The target is the B5 domain of the phenylalanine--tRNA ligase beta subunit from Blochmanniella floridana.

Target sequence: PKIKIIKLHRSKLNMILGFYIPDQKIINILTNLGFQVETQGHNWIVSTPSWRFDINIEENVISEIIRIYGYNHIPK

Starting antibody Fv, with VH and VL each numbered sequentially: VH: QITLKESGPTLVKPTQTLTLTCTFSGFSLSTSEYGVSWIRQPPGKALEWLASIDWDDGKSYNPSLKSRLTVTKDTSKNQVVLTMTNMDPVDTATYYCARSDDNILEYWGQGTLVTVSS VL: DIQMTQSPSSLSTSVGDRVTITCRASQDVIILVAWYQQKPGKAPKLLIYDTSKLQSGVASRFSGSGSGTDFTFTISSLQPEDVATYFCQQSKNNLYTFGQGTKLEIK

Here is the predicted structure of the unmutated complex.
């Protein structure tokens, strides 16, 4: 299985969410899901776990963040 | 349309301080998440990055030149200013400013040649 | 400081040939490599970013690959307008370094 390297943009994450999540929280969510995370400026470079064949593009990573964070924090 | 243009002196004497201004249009550092970077190129030689400044006033500098460089911005004028102290003839180069997006240099100015000589 | 070693320093080849230029980073730069084209008297033009992504408006004959420390830039079929100097650039940790350039000519 091929590890995918995906750039996660703060601006795209904020646009889709409509609110801000602190950097450390994003890093914790992703590392707890098995991603390796490197910070690059305001963005992150994430390496997929070898068993996540369903994660191929940035939108997939954003969906994972929304699912984990939103479960605990979405007011609606 | 995005444009950037470098301005400042074209001739500088050794030991003097160089001040260059990048004036840009088609984007704003107050309403976008872009940055401006300064890069130089001695005649016939490789590109060398000098400094960058982001919309949120984050700054980064080439470590080998950091003590000589200052980058600032005036968002209301769409300008970024580079100051480089203690100029030497080896600093003769074309100086470029470029818009950066996530450290990718998408749009470049035409460059200005700065000659350092007595 | 991350050094980018670019190879070859110059290259002369024929229209229609496949061109390959390589860059080696002195440290792991993940995928944070871009490639620029510079014609005489002009500013560099971005062609490839994040190792393999084609910048908007750039011809599809240009491509990039690699990861970690070894990176390759390819022109699948050289055209007359591709005569230029090509530079790689890494940007890890918001610190940029460029390769020394490859001068490409047609013969």

Every structure and binding effect described here is predicted by computation, not measured.

The first variant has tyrosine in place of VH Asp54 and glutamine in place of VH Asp102, and ranks far worse than the start. Asp54 only grazes target His42, whereas Asp102 forms a salt bridge with target Lys7 and a hydrogen bond with target Asn43. The variant has no reliable pose, and either the added bulk or the lost charges could be responsible.

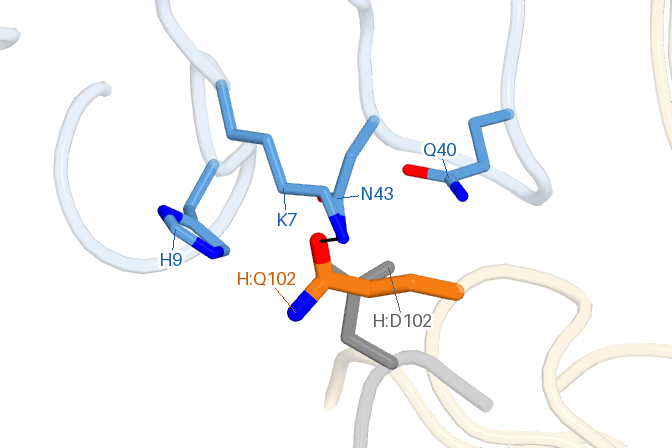
Glutamine in place of VH Asp102 near target Lys7, His9, Gln40 and Asn43, with the old side chain gray, the new orange and the target blue. In every panel, a dashed line is a polar contact in that particular model; some don't hold up in repeat predictions, and the text doesn't count them.

Glycine in place of VH Asp102, asparagine in place of VH Ile104 and lysine in place of VL Leu32 also rank far worse. Beforehand, Leu32 rests against target Gln40 and Ile104 brushes target Lys7. Removing two hydrophobic side chains along with the Asp102 carboxylate leaves no convincing complex.

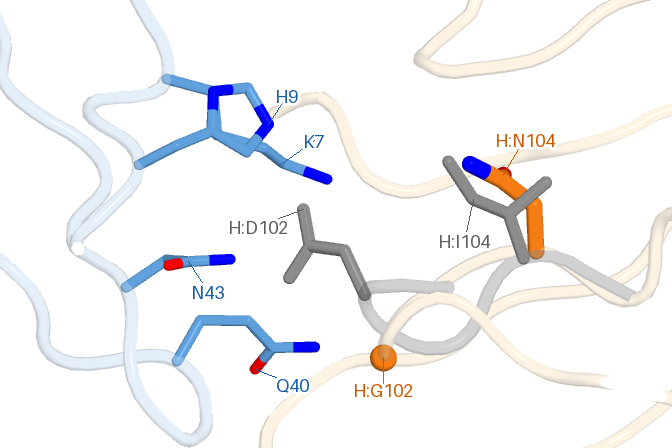
VH Gly102 and Asn104, overlaid on the earlier pose, near target Lys7, His9, Gln40 and Asn43.

With serine in place of VH Asn103, phenylalanine in place of VL Ile31 and leucine in place of VL Asn93, the Fv is predicted to bind more weakly. Phe31 reaches target Lys7 as well as Ile5, and Leu93 keeps the backbone hydrogen bond to target Gln40. New hydrogen bonds appear elsewhere while VL Ile30 loses target Glu38, so the contacts give no clear explanation.

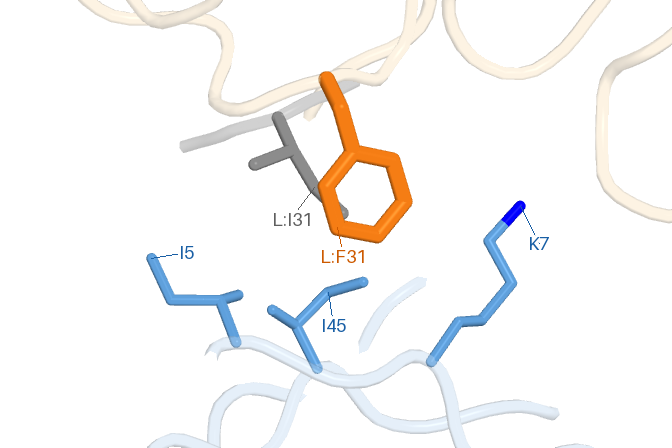
Phenylalanine in place of VL Ile31, with target Ile5, Lys7 and Ile45.

Aspartate in place of VH Glu33 and leucine in place of VL Ile31 rank worse. Asp33 turns a glancing contact with target Ser11 into a hydrogen bond, and Leu31 still meets target Ile5. Neither accounts for the decline, although the β-branched shape of isoleucine may suit this site better.

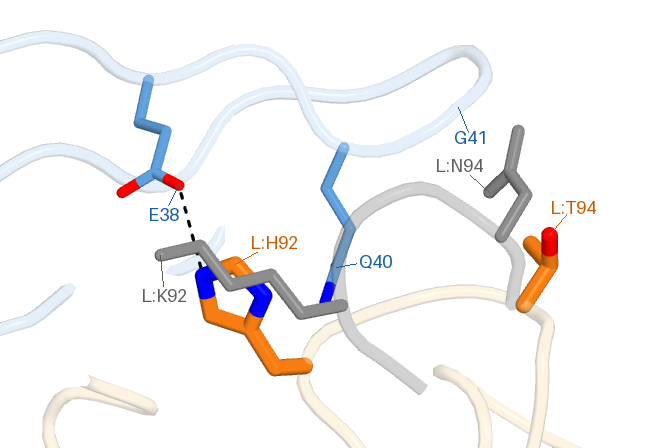
VL His92 and Thr94, from the variant described next, with target Glu38, Gln40 and Gly41.

Tried just before that pair, histidine in place of VH Asp56, histidine in place of VL Lys92 and threonine in place of VL Asn94 rank far worse. Asp56 originally hydrogen-bonds to target His42, while the VL residues skim target Glu38, Gln40 and Gly41. The variant cannot be placed reliably, and no single replacement can be blamed.

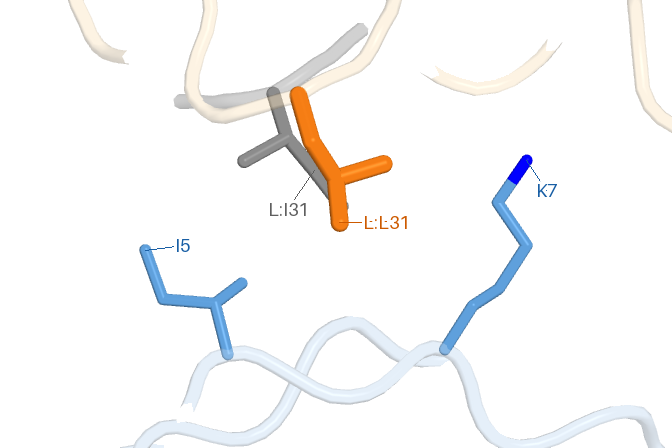
Leucine in place of VL Ile31, from the VH Asp33 variant, with target Ile5 and Lys7.

Weaker binding is predicted for tyrosine in place of VL Ile31 with glutamine in place of VL Asn94. Tyr31 extends the contact from target Ile5 to Lys7 and Ile45, and Gln94 settles against target Gly41. More contact does not mean a better rank here, again suggesting a preference for isoleucine at VL 31.

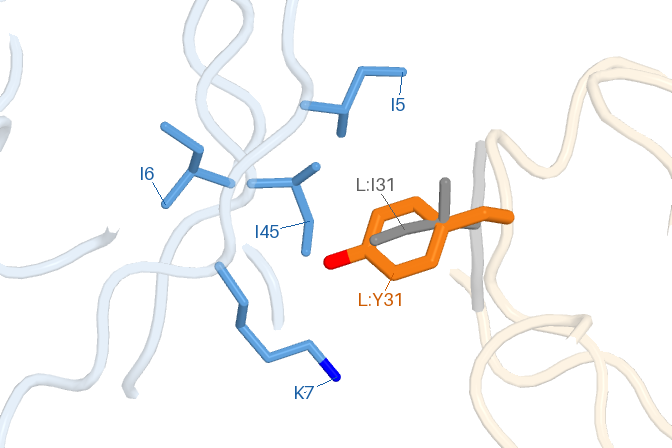
Tyrosine in place of VL Ile31, with target Ile5, Ile6, Lys7 and Ile45.

A variant with aspartate in place of VH Trp55, threonine in place of VL Ile30 and glycine in place of VL Asn94 ranks far worse. In the starting design, still the running best, Trp55 lies against target His42, and Ile30 against target Ile5, Glu38 and Ile45. Shrinking both may remove too much packing surface, and no dependable pose remains.

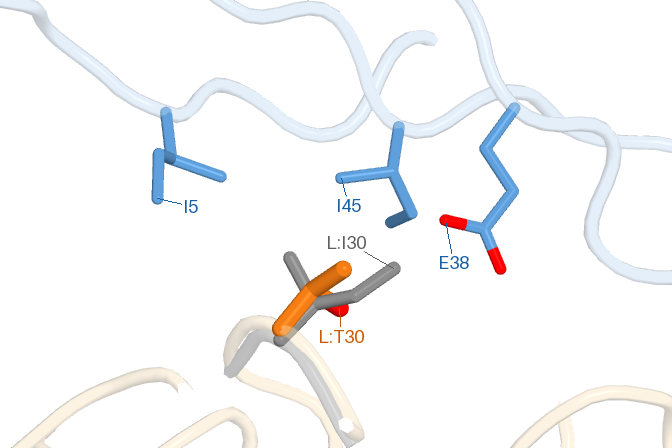
Threonine in place of VL Ile30, with target Ile5, Glu38 and Ile45.

Lysine in place of VH Tyr34, glutamate in place of VH Asn103 and lysine in place of VL Ile30 rank better, and all are carried forward. The methylene chain of Lys30 preserves the packing against target Ile5 and Ile45, while its amine pairs with target Glu38. Glu103 leans on target Gln40 and takes over the target Lys7 salt bridge from VH Asp102. Position 34 makes no lasting contact, so the new charge pairs are the likelier, though untested, cause.

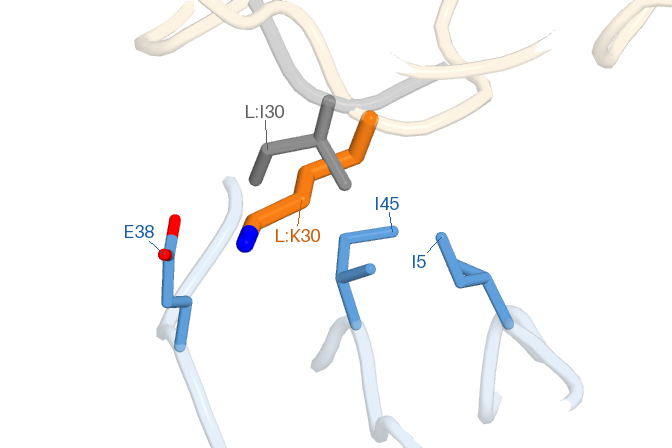
Lysine in place of VL Ile30, with target Ile5, Glu38 and Ile45.

Given glycine in place of VH Glu33, tyrosine in place of VL Ser91 and glycine in place of VL Asn93, the Fv is predicted to bind more tightly and becomes the running best. Both VL positions keep their backbone hydrogen bonds to target Gln40, while Gly33 has no steady contact. VL Lys92 gains a salt bridge with target Glu38, perhaps because its new neighbours reshape the loop. The improvement comes despite VH Glu103 losing its salt bridge and packing.

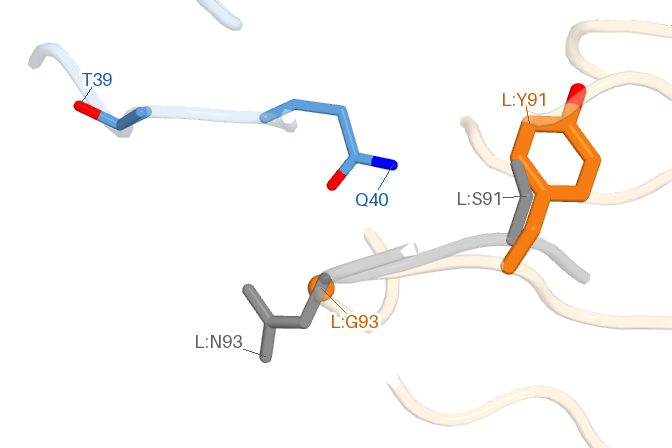
VL Tyr91 and Gly93 replacing serine and asparagine, with target Thr39 and Gln40.

Aspartate in place of VH Glu103, arginine in place of VL Lys30 and tyrosine in place of VL Lys92 rank worse. Arg30 reproduces the lysine's contacts, Asp103 hydrogen-bonds to target Gln40, and VH Asp56 releases target His42. Tyr92 offers target Glu38 packing and a neutral hydrogen bond, plausibly a poor exchange for a salt bridge.

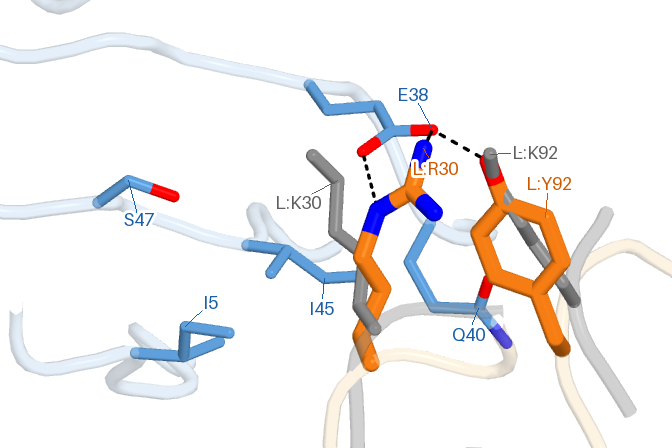
VL Arg30 and Tyr92 replacing lysines, with target Ile5, Glu38, Gln40 and Ile45.

Much weaker binding is predicted with valine in place of VL Leu32 and glycine in place of VL Asp50. The shorter valine hardly reaches target Gln40 and Ile45, where leucine fits closely, and glycine abolishes the salt bridge to target Lys7. VH Glu103 pairs with that lysine again, but apparently cannot compensate.

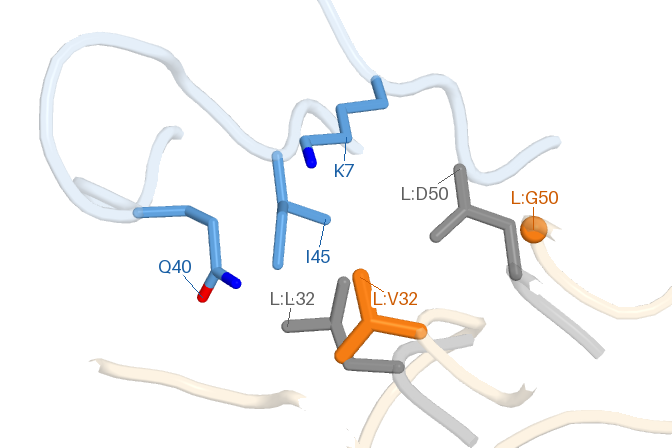
VL Val32 and Gly50 replacing leucine and aspartate, with target Lys7, Gln40 and Ile45.

Glutamine in place of VH Glu103 and alanine in place of VL Thr51 leave the rank about the same and are not kept. Gln103 gains a hydrogen bond to target Gln40, VH Asp56 loses its bond to target His42, and VL 51 has no steady contact either way. The charge at VH 103 seems dispensable here.

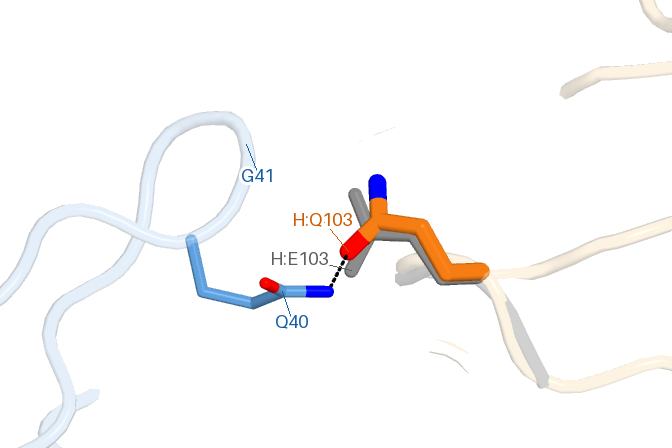
Glutamine in place of VH Glu103, with target Gln40 and Gly41.

Proline in place of VH Ser32 and aspartate in place of VH Glu106 rank better, giving a new running best. Neither original residue holds the target, and Pro32 merely brushes target His42. That histidine switches its hydrogen bond from VH Asp56 to VH Asp102, suggesting an indirect effect on loop conformation.

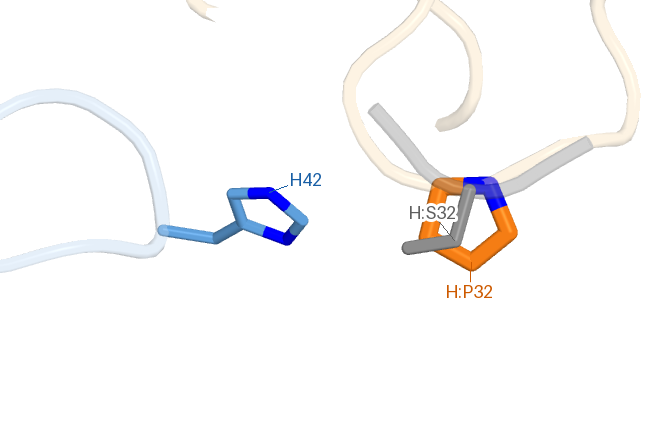
Proline in place of VH Ser32, with target His42.

The variant with phenylalanine in place of VL Ile31, glycine in place of VL Asp50 and glutamine in place of VL Lys92 ranks far worse. It alters the contact with target Ile5 and removes the charges that pair with target Lys7 and Glu38, which may explain why it finds no credible pose.

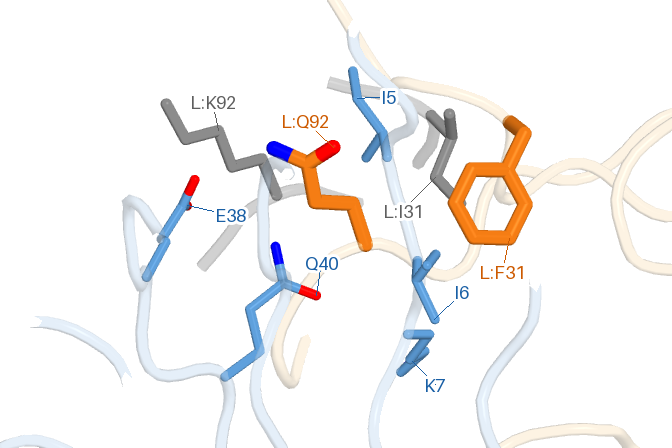
VL Phe31 and Gln92 replacing isoleucine and lysine, with target Ile5, Lys7, Glu38 and Gln40.

Proline in place of VH Asp102, asparagine in place of VH Glu103 and proline in place of VL Asp50 rank far worse. Asp102 had bonded to target His42 and Asn43, and Asp50 to target Lys7. Proline has no polar side chain to offer and may distort both loops, though the pose is too uncertain to tell.

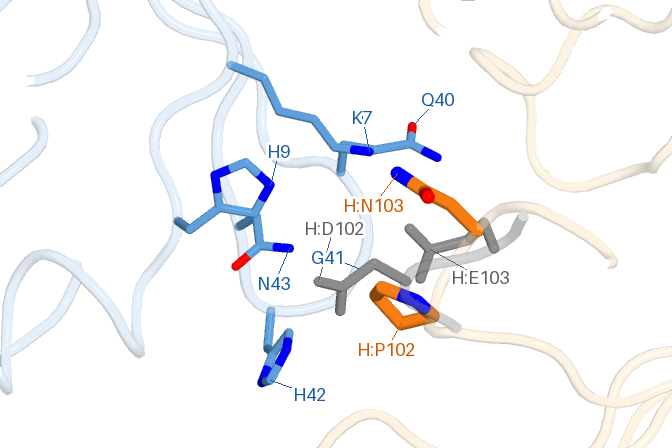
VH Pro102 and Asn103, overlaid on the earlier pose, near target Lys7, Gln40, His42 and Asn43.

With phenylalanine in place of VL Leu32 and arginine in place of VL Lys92, predicted binding is far weaker. The ring may not fit leucine's space against target Gln40 and Ile45, or arginine may pair awkwardly with target Glu38. No trustworthy complex emerges to distinguish these possibilities.

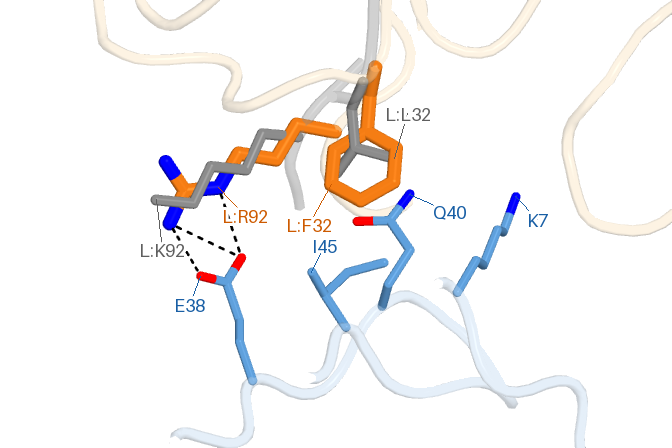
VL Phe32 and Arg92 replacing leucine and lysine, with target Lys7, Glu38, Gln40 and Ile45.

The best design overall carries VH Pro32, Gly33, Lys34, Glu103 and Asp106 with VL Lys30, Tyr91 and Gly93. It ranks far better than the start, and its interface is confidently predicted.

Final sequence: VH: QITLKESGPTLVKPTQTLTLTCTFSGFSLSTPGKGVSWIRQPPGKALEWLASIDWDDGKSYNPSLKSRLTVTKDTSKNQVVLTMTNMDPVDTATYYCARSDDEILDYWGQGTLVTVSS VL: DIQMTQSPSSLSTSVGDRVTITCRASQDVKILVAWYQQKPGKAPKLLIYDTSKLQSGVASRFSGSGSGTDFTFTISSLQPEDVATYFCQQYKGNLYTFGQGTKLEIK

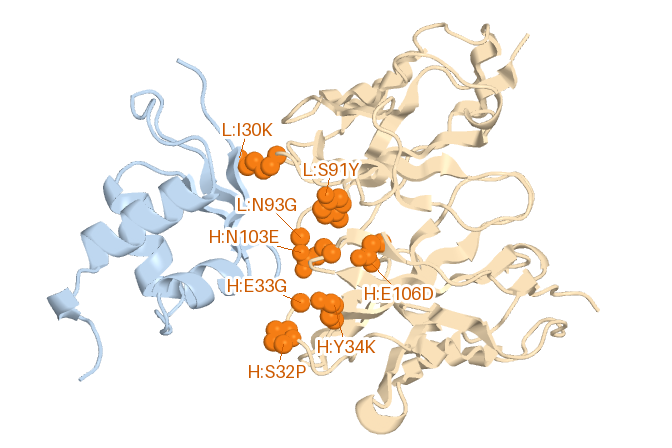
The final complex, with the target pale blue, the binder pale orange and side chains that differ from the start as orange spheres.

For this target, the predictions favor aliphatic packing flanked by complementary charges. VL Lys30, Ile31 and Leu32 cover target Ile5, Ile45 and Gln40. VL Asp50 supplies a carboxylate for target Lys7, and target Glu38 takes a lysine, in the final complex VL Lys92 rather than Lys30. VL 91 and 93 hold target Gln40 through backbone hydrogen bonds that survive changes of side chain. At the target's loop, aromatic VH Trp55 meets His42, and VH Asp102 hydrogen-bonds to His42 and Asn43.

The predictions disfavor replacing VL Ile31, even with rings that touch more of the target, resizing VL Leu32, stripping the ring from VH 55, and removing the charges at VL 50, VL 92 or VH 102. Because every variant combines replacements, these preferences remain inferences about individual positions.